User: My target is Arabidopsis thaliana Protein LURP-one-related 7: MADSETPYHPDPEDLRRIPVDLFASKKLPGLSSGDLGFADSSEHLVFILRKSSSSLKSLLDSSGVPLFSISRLHNGVWELHKGDVEKRKDLVLTVKRTSKRFSKTESEVSFAGESSENLVIKGVPFQKSCTIYSQDSIVAQTSLMYKLRQIYVGRSKFRLTIFPGSIDHSLVVAMVAIFLQG

My starting nanobody, numbered sequentially along its chain, is: ELQLVESGGGLVQAGGSLTVSCAASGFTFDDYAMGWSRQAPGKERELVAGITSGDSTYYADTVKGRFTISRDNAKNTLYLQMNSLKPEDTAMYYCAADQYYDSSGWEYFDYWGQGTQVTVSG

Computed backbone of the complex, before any changes:
């Protein structure tokens, strides 16, 4: 239980009230070729996205343990299951593209089970633009860190900011990965 | 080895239409984000249109509504249909591809073609 008068040992709820940044890059320490890494501000890997094919990907933890598999079913429909791509378990959520107009895309996230809260994702996938909404509140948002014409030496990254809330960060990362693919 | 080869460029009158194509070998398109850029003489290269592996599209404001990007994964071919062409569209058009669509920007795509010239007169 959090106690506002004793700041020596903040509980997890207090830590979740501060936005969390994850930095996506293909070039991070410990990342295998072909993977996309999501790292904290100290460049420690937190999640890894690994492709099996254009229609099958795994989201892994920092130790390489499969958390979710991402399956593309149809144009604009994706499923997220627990576990590895070869031993998929329960369906967790479905992402369905609901609008596509020139560069702008909208998708709806539907969670499996009795929960009925749907999320909406809006943005421009090709430009790494993605904002996840719960009703009128922002759950997470991407921003570009690299200015297009100024630096050729380092590859730029995009930043994913996850705002305080009840949604698991691994689910947020999976939703972003799905949306930015398509 | 992965290669991209553009074709279909040529001379066209202002107001006309042209389709340029990009044939790929050595990989399958459905794993890649792809795009078209162009460079006119004396100008910087600019992104014209892009398509993600999930078929979401992007268009520069200068071509929005006039150009259409598409691809045929069975033929490993990327297309750019250009309508209502203007003299300002005159440029060398380049095809590019990148795995994942997770790179920092289009300038850093891993694979590029040699280009096809489009010239719009009038």
């Amino acid at each position: 239980m959090a106690d506002s008068e004793t700041p020596y040992h903040p509980d997890p709820e207090d830590l979740r009230r501060i936005p969390v940044d994850l930095f996506a890059s293909k070039k991070l320490p410990g990342l295998s070729s072909g993977d996309l890494g999501f790292a904290d501000s100290s460049e420690h890997l937190v999640f890894i996205l690994r492709k099996s094919s254009s229609s099958l990907k795994s989201l892994l933890d920092s130790s390489g343990v499969p958390l979710f598999s991402i399956s593309r079913l149809h144009n604009g429909v994706w499923e997220l299951h627990k576990g590895d791509v070869e031993k998929r378990k329960d369906l967790v959520l479905t992402v369905k593209r609901t609008s596509k107009r020139f560069s702008k895309t909208e998708s709806e996230v539907s969670f499996a089970g009795e929960s009925s809260e749907n999320l909406v994702i809006k943005g421009v996938p090709f430009q790494k633009s993605c904002t996840i909404y719960s009703q009128d509140s922002i759950v997470a948002q991407t921003s570009l860190m690299y200015k297009l014409r100024q630096i050729y030496v380092g590859r730029s990254k995009f930043r994913l900011t996850i705002f305080p809330g009840s949604i698991d960060h691994s689910l947020v990362v999976a939703m972003v990965a799905i949306f930015l693919q398509g | 080895e992965l290669q991209l080869v553009e074709s279909g460029g040529g001379l066209v009158q202002a107001g006309g239409s042209l389709t340029v194509s990009c044939a790929a070998s050595g990989f399958t398109f459905d794993d890649y984000a792809m795009g078209w850029s162009r460079q006119a003489p004396g100008k910087e290269r600019e992104l014209v249109a892009g398509i993600t592996s999930g078929d979401s599209t992007y268009y520069a404001d200068t071509v929005k509504g006039r150009f259409t990007i598409s691809r045929d994964n069975a033929k490993n071919t990327l297309y750019l249909q250009m309508n209502s062409l203007k003299p300002e569209d005159t440029a060398m058009y380049y095809c590019a591809a990148d795995q994942y669509y997770d790179s920092s920007g289009w300038e850093y795509f891993d694979y590029w073609g040699q280009g096809t010239q489009v010239t719009v007169s009038g």

How does it sit?

Reply: Every structure and binding effect here comes from computation rather than experiment. The binder's CDR2 lies against target P125, F126 and Q127 and hydrogen-bonds to R72 and R97. In CDR3, Y100 rests against target K26, L36 and K51, while D98 and D102 form salt bridges with K26. This design is the first baseline.

User: True or false: D55G/Y101L would boost the binder's affinity.

Reply: False; predicted affinity falls sharply, so the baseline stays. Binder D55 bonds through its backbone to target K100, and Y101 lies against target F126 and K128. The variant cannot be placed reliably, so contacts cannot show which swap is responsible.

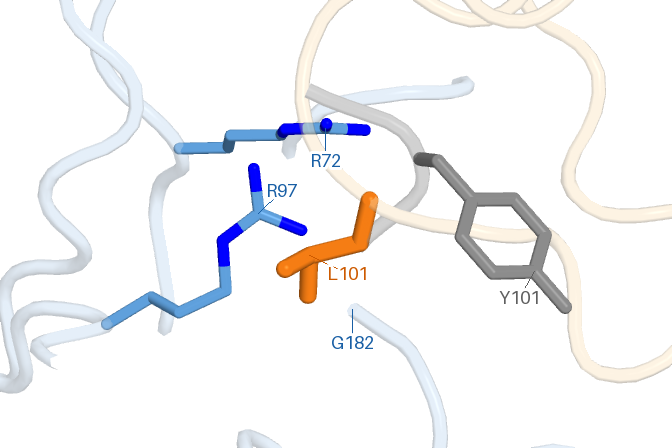
Y101L near target R72, R97 and G182, with the old binder laid onto the new pose, the old side chain gray, the new orange and target residues blue. Only one of the repeated predictions is pictured each time, with dashes for its possible hydrogen bonds; only those that persist from model to model count as bonds in the text.

User: What is the expected affinity change for T52Y?

Reply: A large decrease, so T52 stays. This threonine fits against target P125 and F126 and bonds to the Q181 backbone. Tyrosine yields no dependable pose, perhaps because its ring is too bulky there.

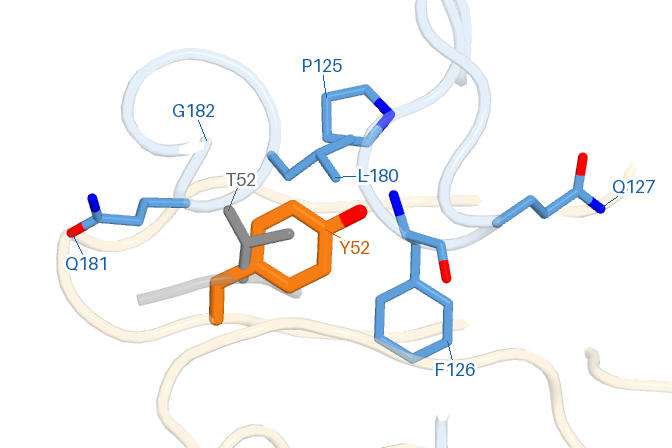
T52Y with target P125, F126 and Q181.

User: Does Y101F/D102G/S103E reduce affinity?

Reply: No, predicted affinity rises greatly, making this the baseline. Lacking tyrosine's hydroxyl, binder F101 leaves target F126 for a largely nonpolar patch including L36, F158, A177 and L180. G102 gives up the salt bridge to target K26, while E103 replaces a backbone bond with salt bridges to target K128 and K157. Burying the ring plausibly helps, as may glycine's flexibility, but the swaps share the credit.

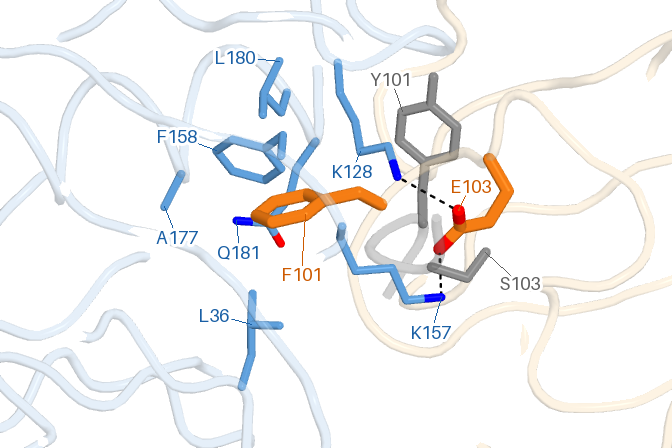
Y101F and S103E with target L36, K128, K157, F158 and L180.

User: Does binding get worse or better with D55G/G102D/E103S?

Reply: Much worse, the prediction says, and the baseline holds. Binder G102 only grazes target F126 and K128, and E103 pairs with two target lysines. Aspartate could constrain the loop, and serine cannot form salt bridges, but without a trustworthy pose these are guesses.

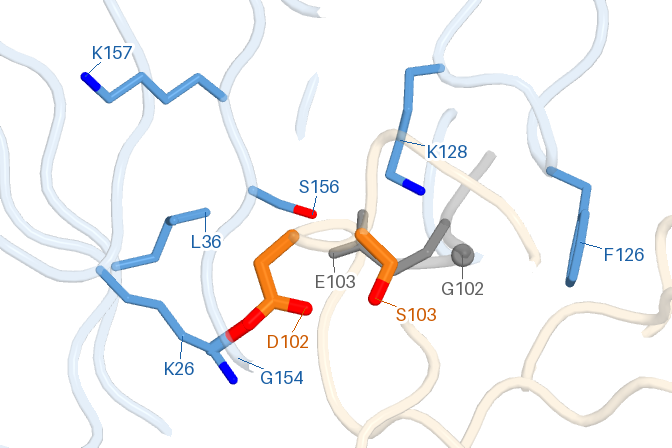
G102D and E103S with target K26, F126, K128 and K157.

User: True or false: D55G alone would boost affinity.

Reply: False; modelled affinity stays level, and the swap is set aside. The bond to target K100 uses the binder's backbone, so glycine keeps it. That suggests the preceding loss involves the CDR3 swaps.

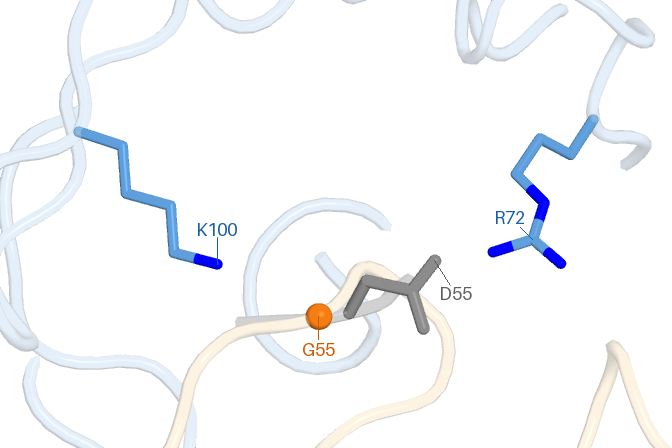
D55G with target R72 and K100.

User: What change is expected for G35A/S53E?

Reply: None to speak of, so the baseline stands. Binder A35 brushes target F126, where glycine has no steady contact. E53 keeps serine's backbone bond to target R72 and adds salt bridges to K57 and R72. However, binder D31 loses its bridge to target K51, possibly offsetting the gain.

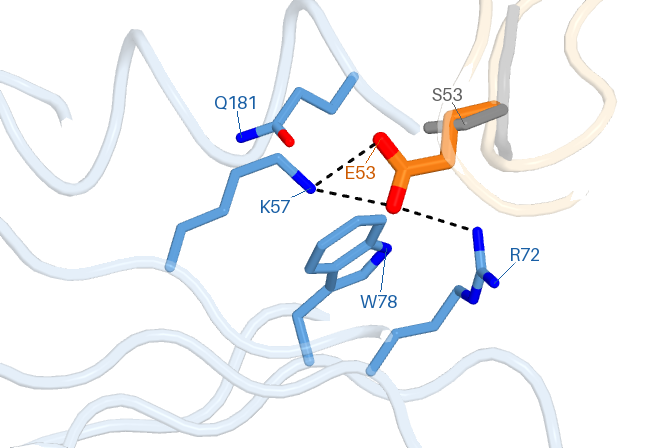
S53E with target K57, R72 and Q181.

User: Does G35A/S53E/D55G reduce affinity?

Reply: No, computed affinity seems steady, and the baseline is unchanged. Binder E53 again pairs with target K57 and R72, A35 skims target F126, and G55 retains the bond to target K100. Binder D31 again loses its salt bridge.

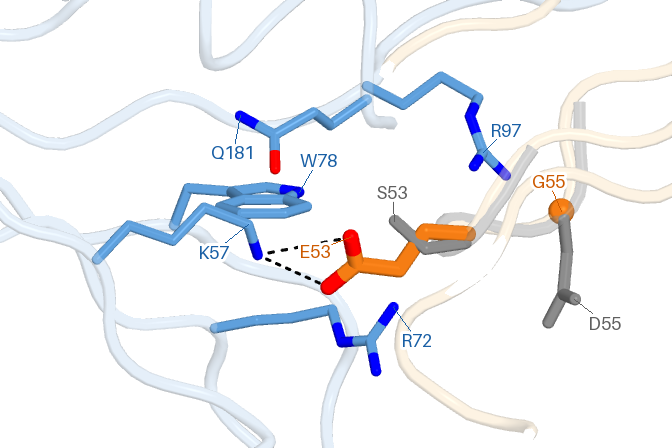
S53E and D55G with target K57, R72 and R97.

User: Is binding worse or better with S53E/Y100W?

Reply: Better, by prediction, and this becomes the baseline. Binder Y100 bonds to the backbone of target G34, L49 and K51. W100 keeps only the G34 bond, but its broader ring now reaches target K26 and R50 as well as L36, L49 and K51. Binder E53 adds a salt bridge to target K57. Since earlier designs with S53E are level, tryptophan's packing is the likelier cause, though it is never tried alone.

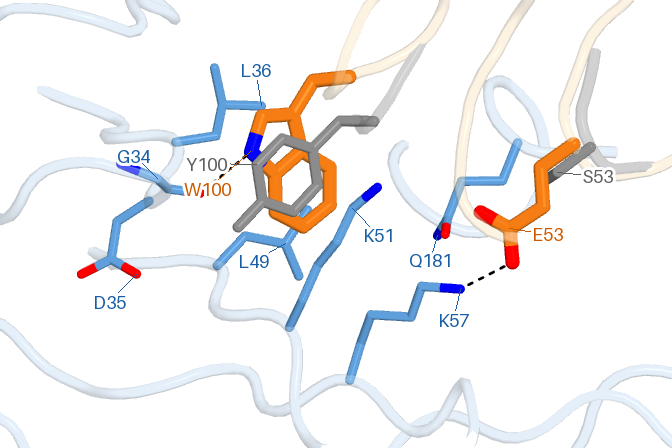
S53E and Y100W with target G34, L36, L49, K51 and K57.

User: True or false: E103S/S104Y/E107Q would boost affinity.

Reply: False; predicted affinity holds level, so these swaps are not adopted. Binder E103, paired with target K26 in this baseline, gives way to a serine bonded to the target G154 backbone. Y104 leans on target Q127, V153 and G154, where serine makes only glancing contacts, and binder position 107 stays clear. The added packing may balance the lost salt bridge.

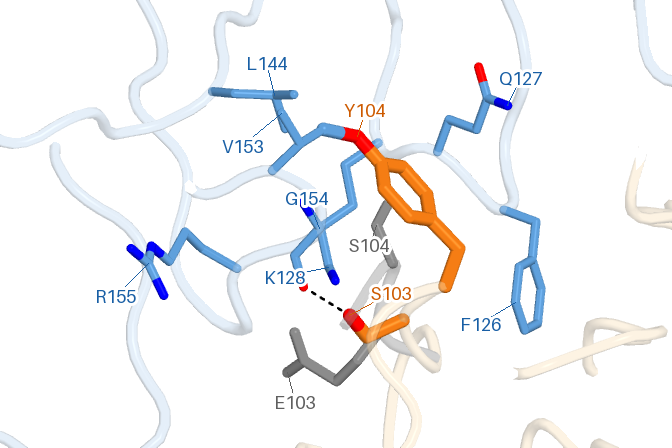
E103S and S104Y with target Q127, V153 and G154.

User: What is the expected affinity change for D55Q?

Reply: Essentially none, so the baseline remains. Glutamine keeps the backbone bond to target K100, as aspartate and glycine do, suggesting the side chain matters little.

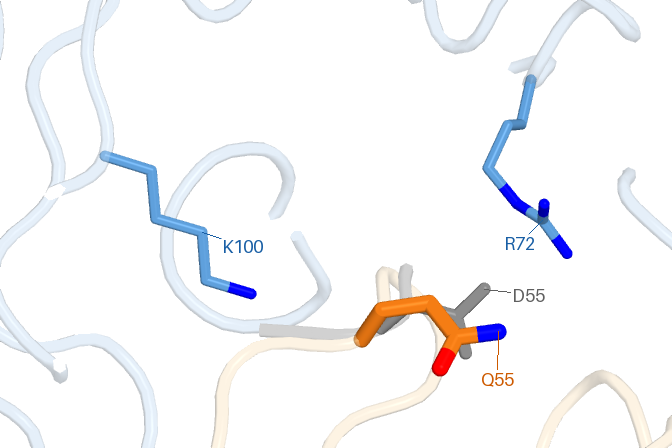
D55Q with target R72 and K100.

User: Does E107Q weaken binding?

Reply: No, modelled affinity seems steady, and the swap is left out. Binder E107 has no lasting contact, and glutamine only skims target Y146 and Q150, consistent with a peripheral position.

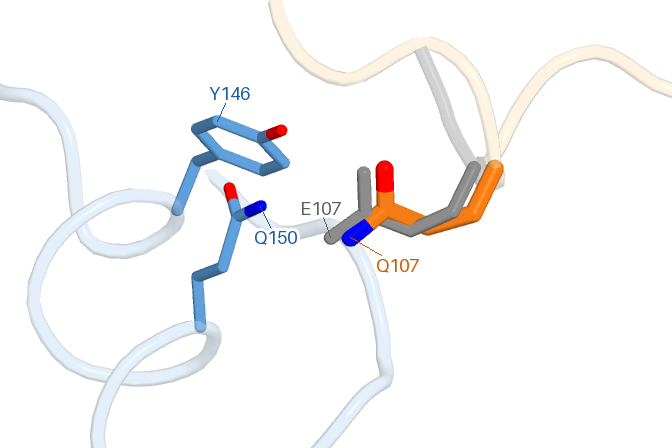
E107Q with target Y146 and Q150.

User: Does binding get worse or better with G35A/D55G/E107S?

Reply: Slightly better, the prediction suggests, so this is the new baseline. Binder A35 gains a faint touch on target F126, G55 keeps its bond to target K100, and S107, like glutamate, has no steady partner. Binder E53 gains a salt bridge to target R72, which may help, but the swapped residues' own contacts do not explain the gain.

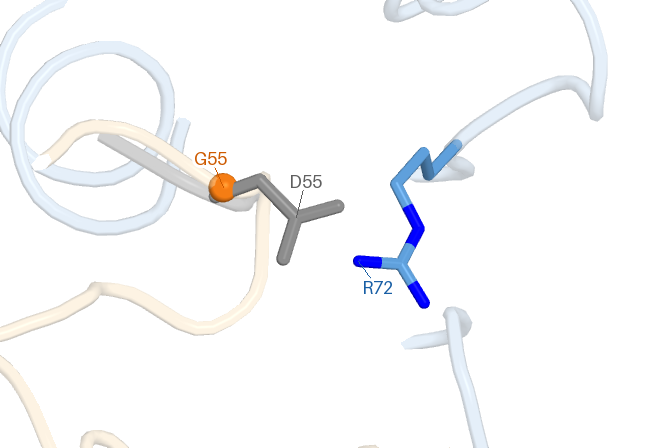
D55G with target R72.

User: True or false: E103S would boost affinity.

Reply: False; computed affinity stays level, and binder E103 remains. Serine trades the salt bridge to target K128 for light contact with F126, Q127 and K128. The bridge seems dispensable, perhaps because water competes for both charges.

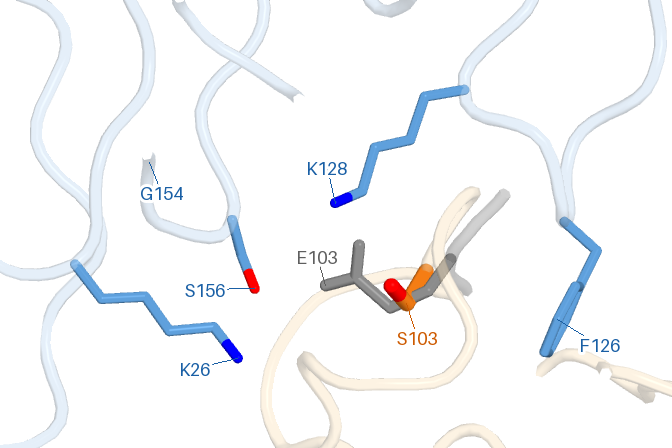
E103S with target K26, F126 and K128.

User: What change is expected for E103T?

Reply: None to speak of, so the baseline holds. Threonine also loses the salt bridge, but rests on target F126 and bonds through its backbone to K128.

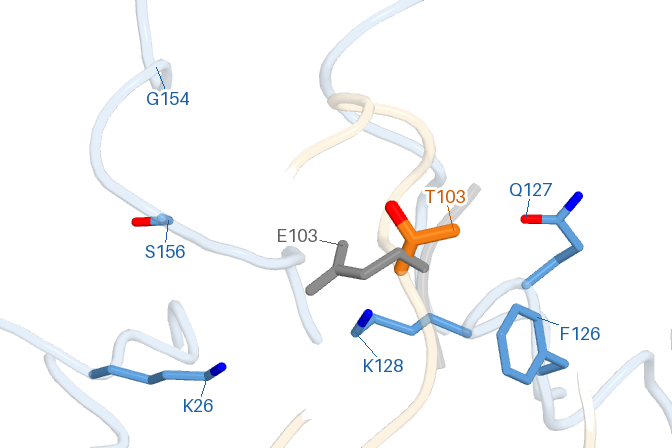
E103T with target F126, Q127 and K128.

User: Which design is best overall, and what does this target want?

Reply: The best carries G35A/S53E/D55G/Y100W/Y101F/D102G/S103E/E107S and is predicted to bind far better than the start, with a confidently modelled interface: ELQLVESGGGLVQAGGSLTVSCAASGFTFDDYAMAWSRQAPGKERELVAGITEGGSTYYADTVKGRFTISRDNAKNTLYLQMNSLKPEDTAMYYCAADQWFGESGWSYFDYWGQGTQVTVSG

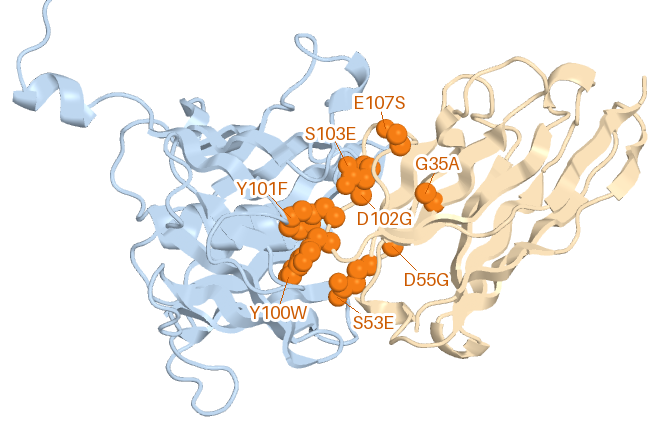
The whole final complex, target pale blue and binder pale orange, with side chains that differ from the start as orange spheres.

The predictions favor two aromatic anchors in CDR3: a broad ring at 100 against target L36, L49 and nearby lysines, and a nonpolar ring at 101 against target F158, A177 and L180. Binder L47, T52, Y58 and F109 gather around target F126. Acidic side chains complement the target's positive charges, with binder D98 and D110 meeting K26 and binder E53 meeting K57 and R72, though extra salt bridges do not reliably improve predicted binding.

Binder positions 55, 103 and 107 tolerate several side chains. The predictions favor keeping a small residue such as threonine at 52 and avoiding tyrosine there. They also argue against leucine at 101 and against replacing G102 with aspartate beside F101, although both warnings are inferred from combined swaps.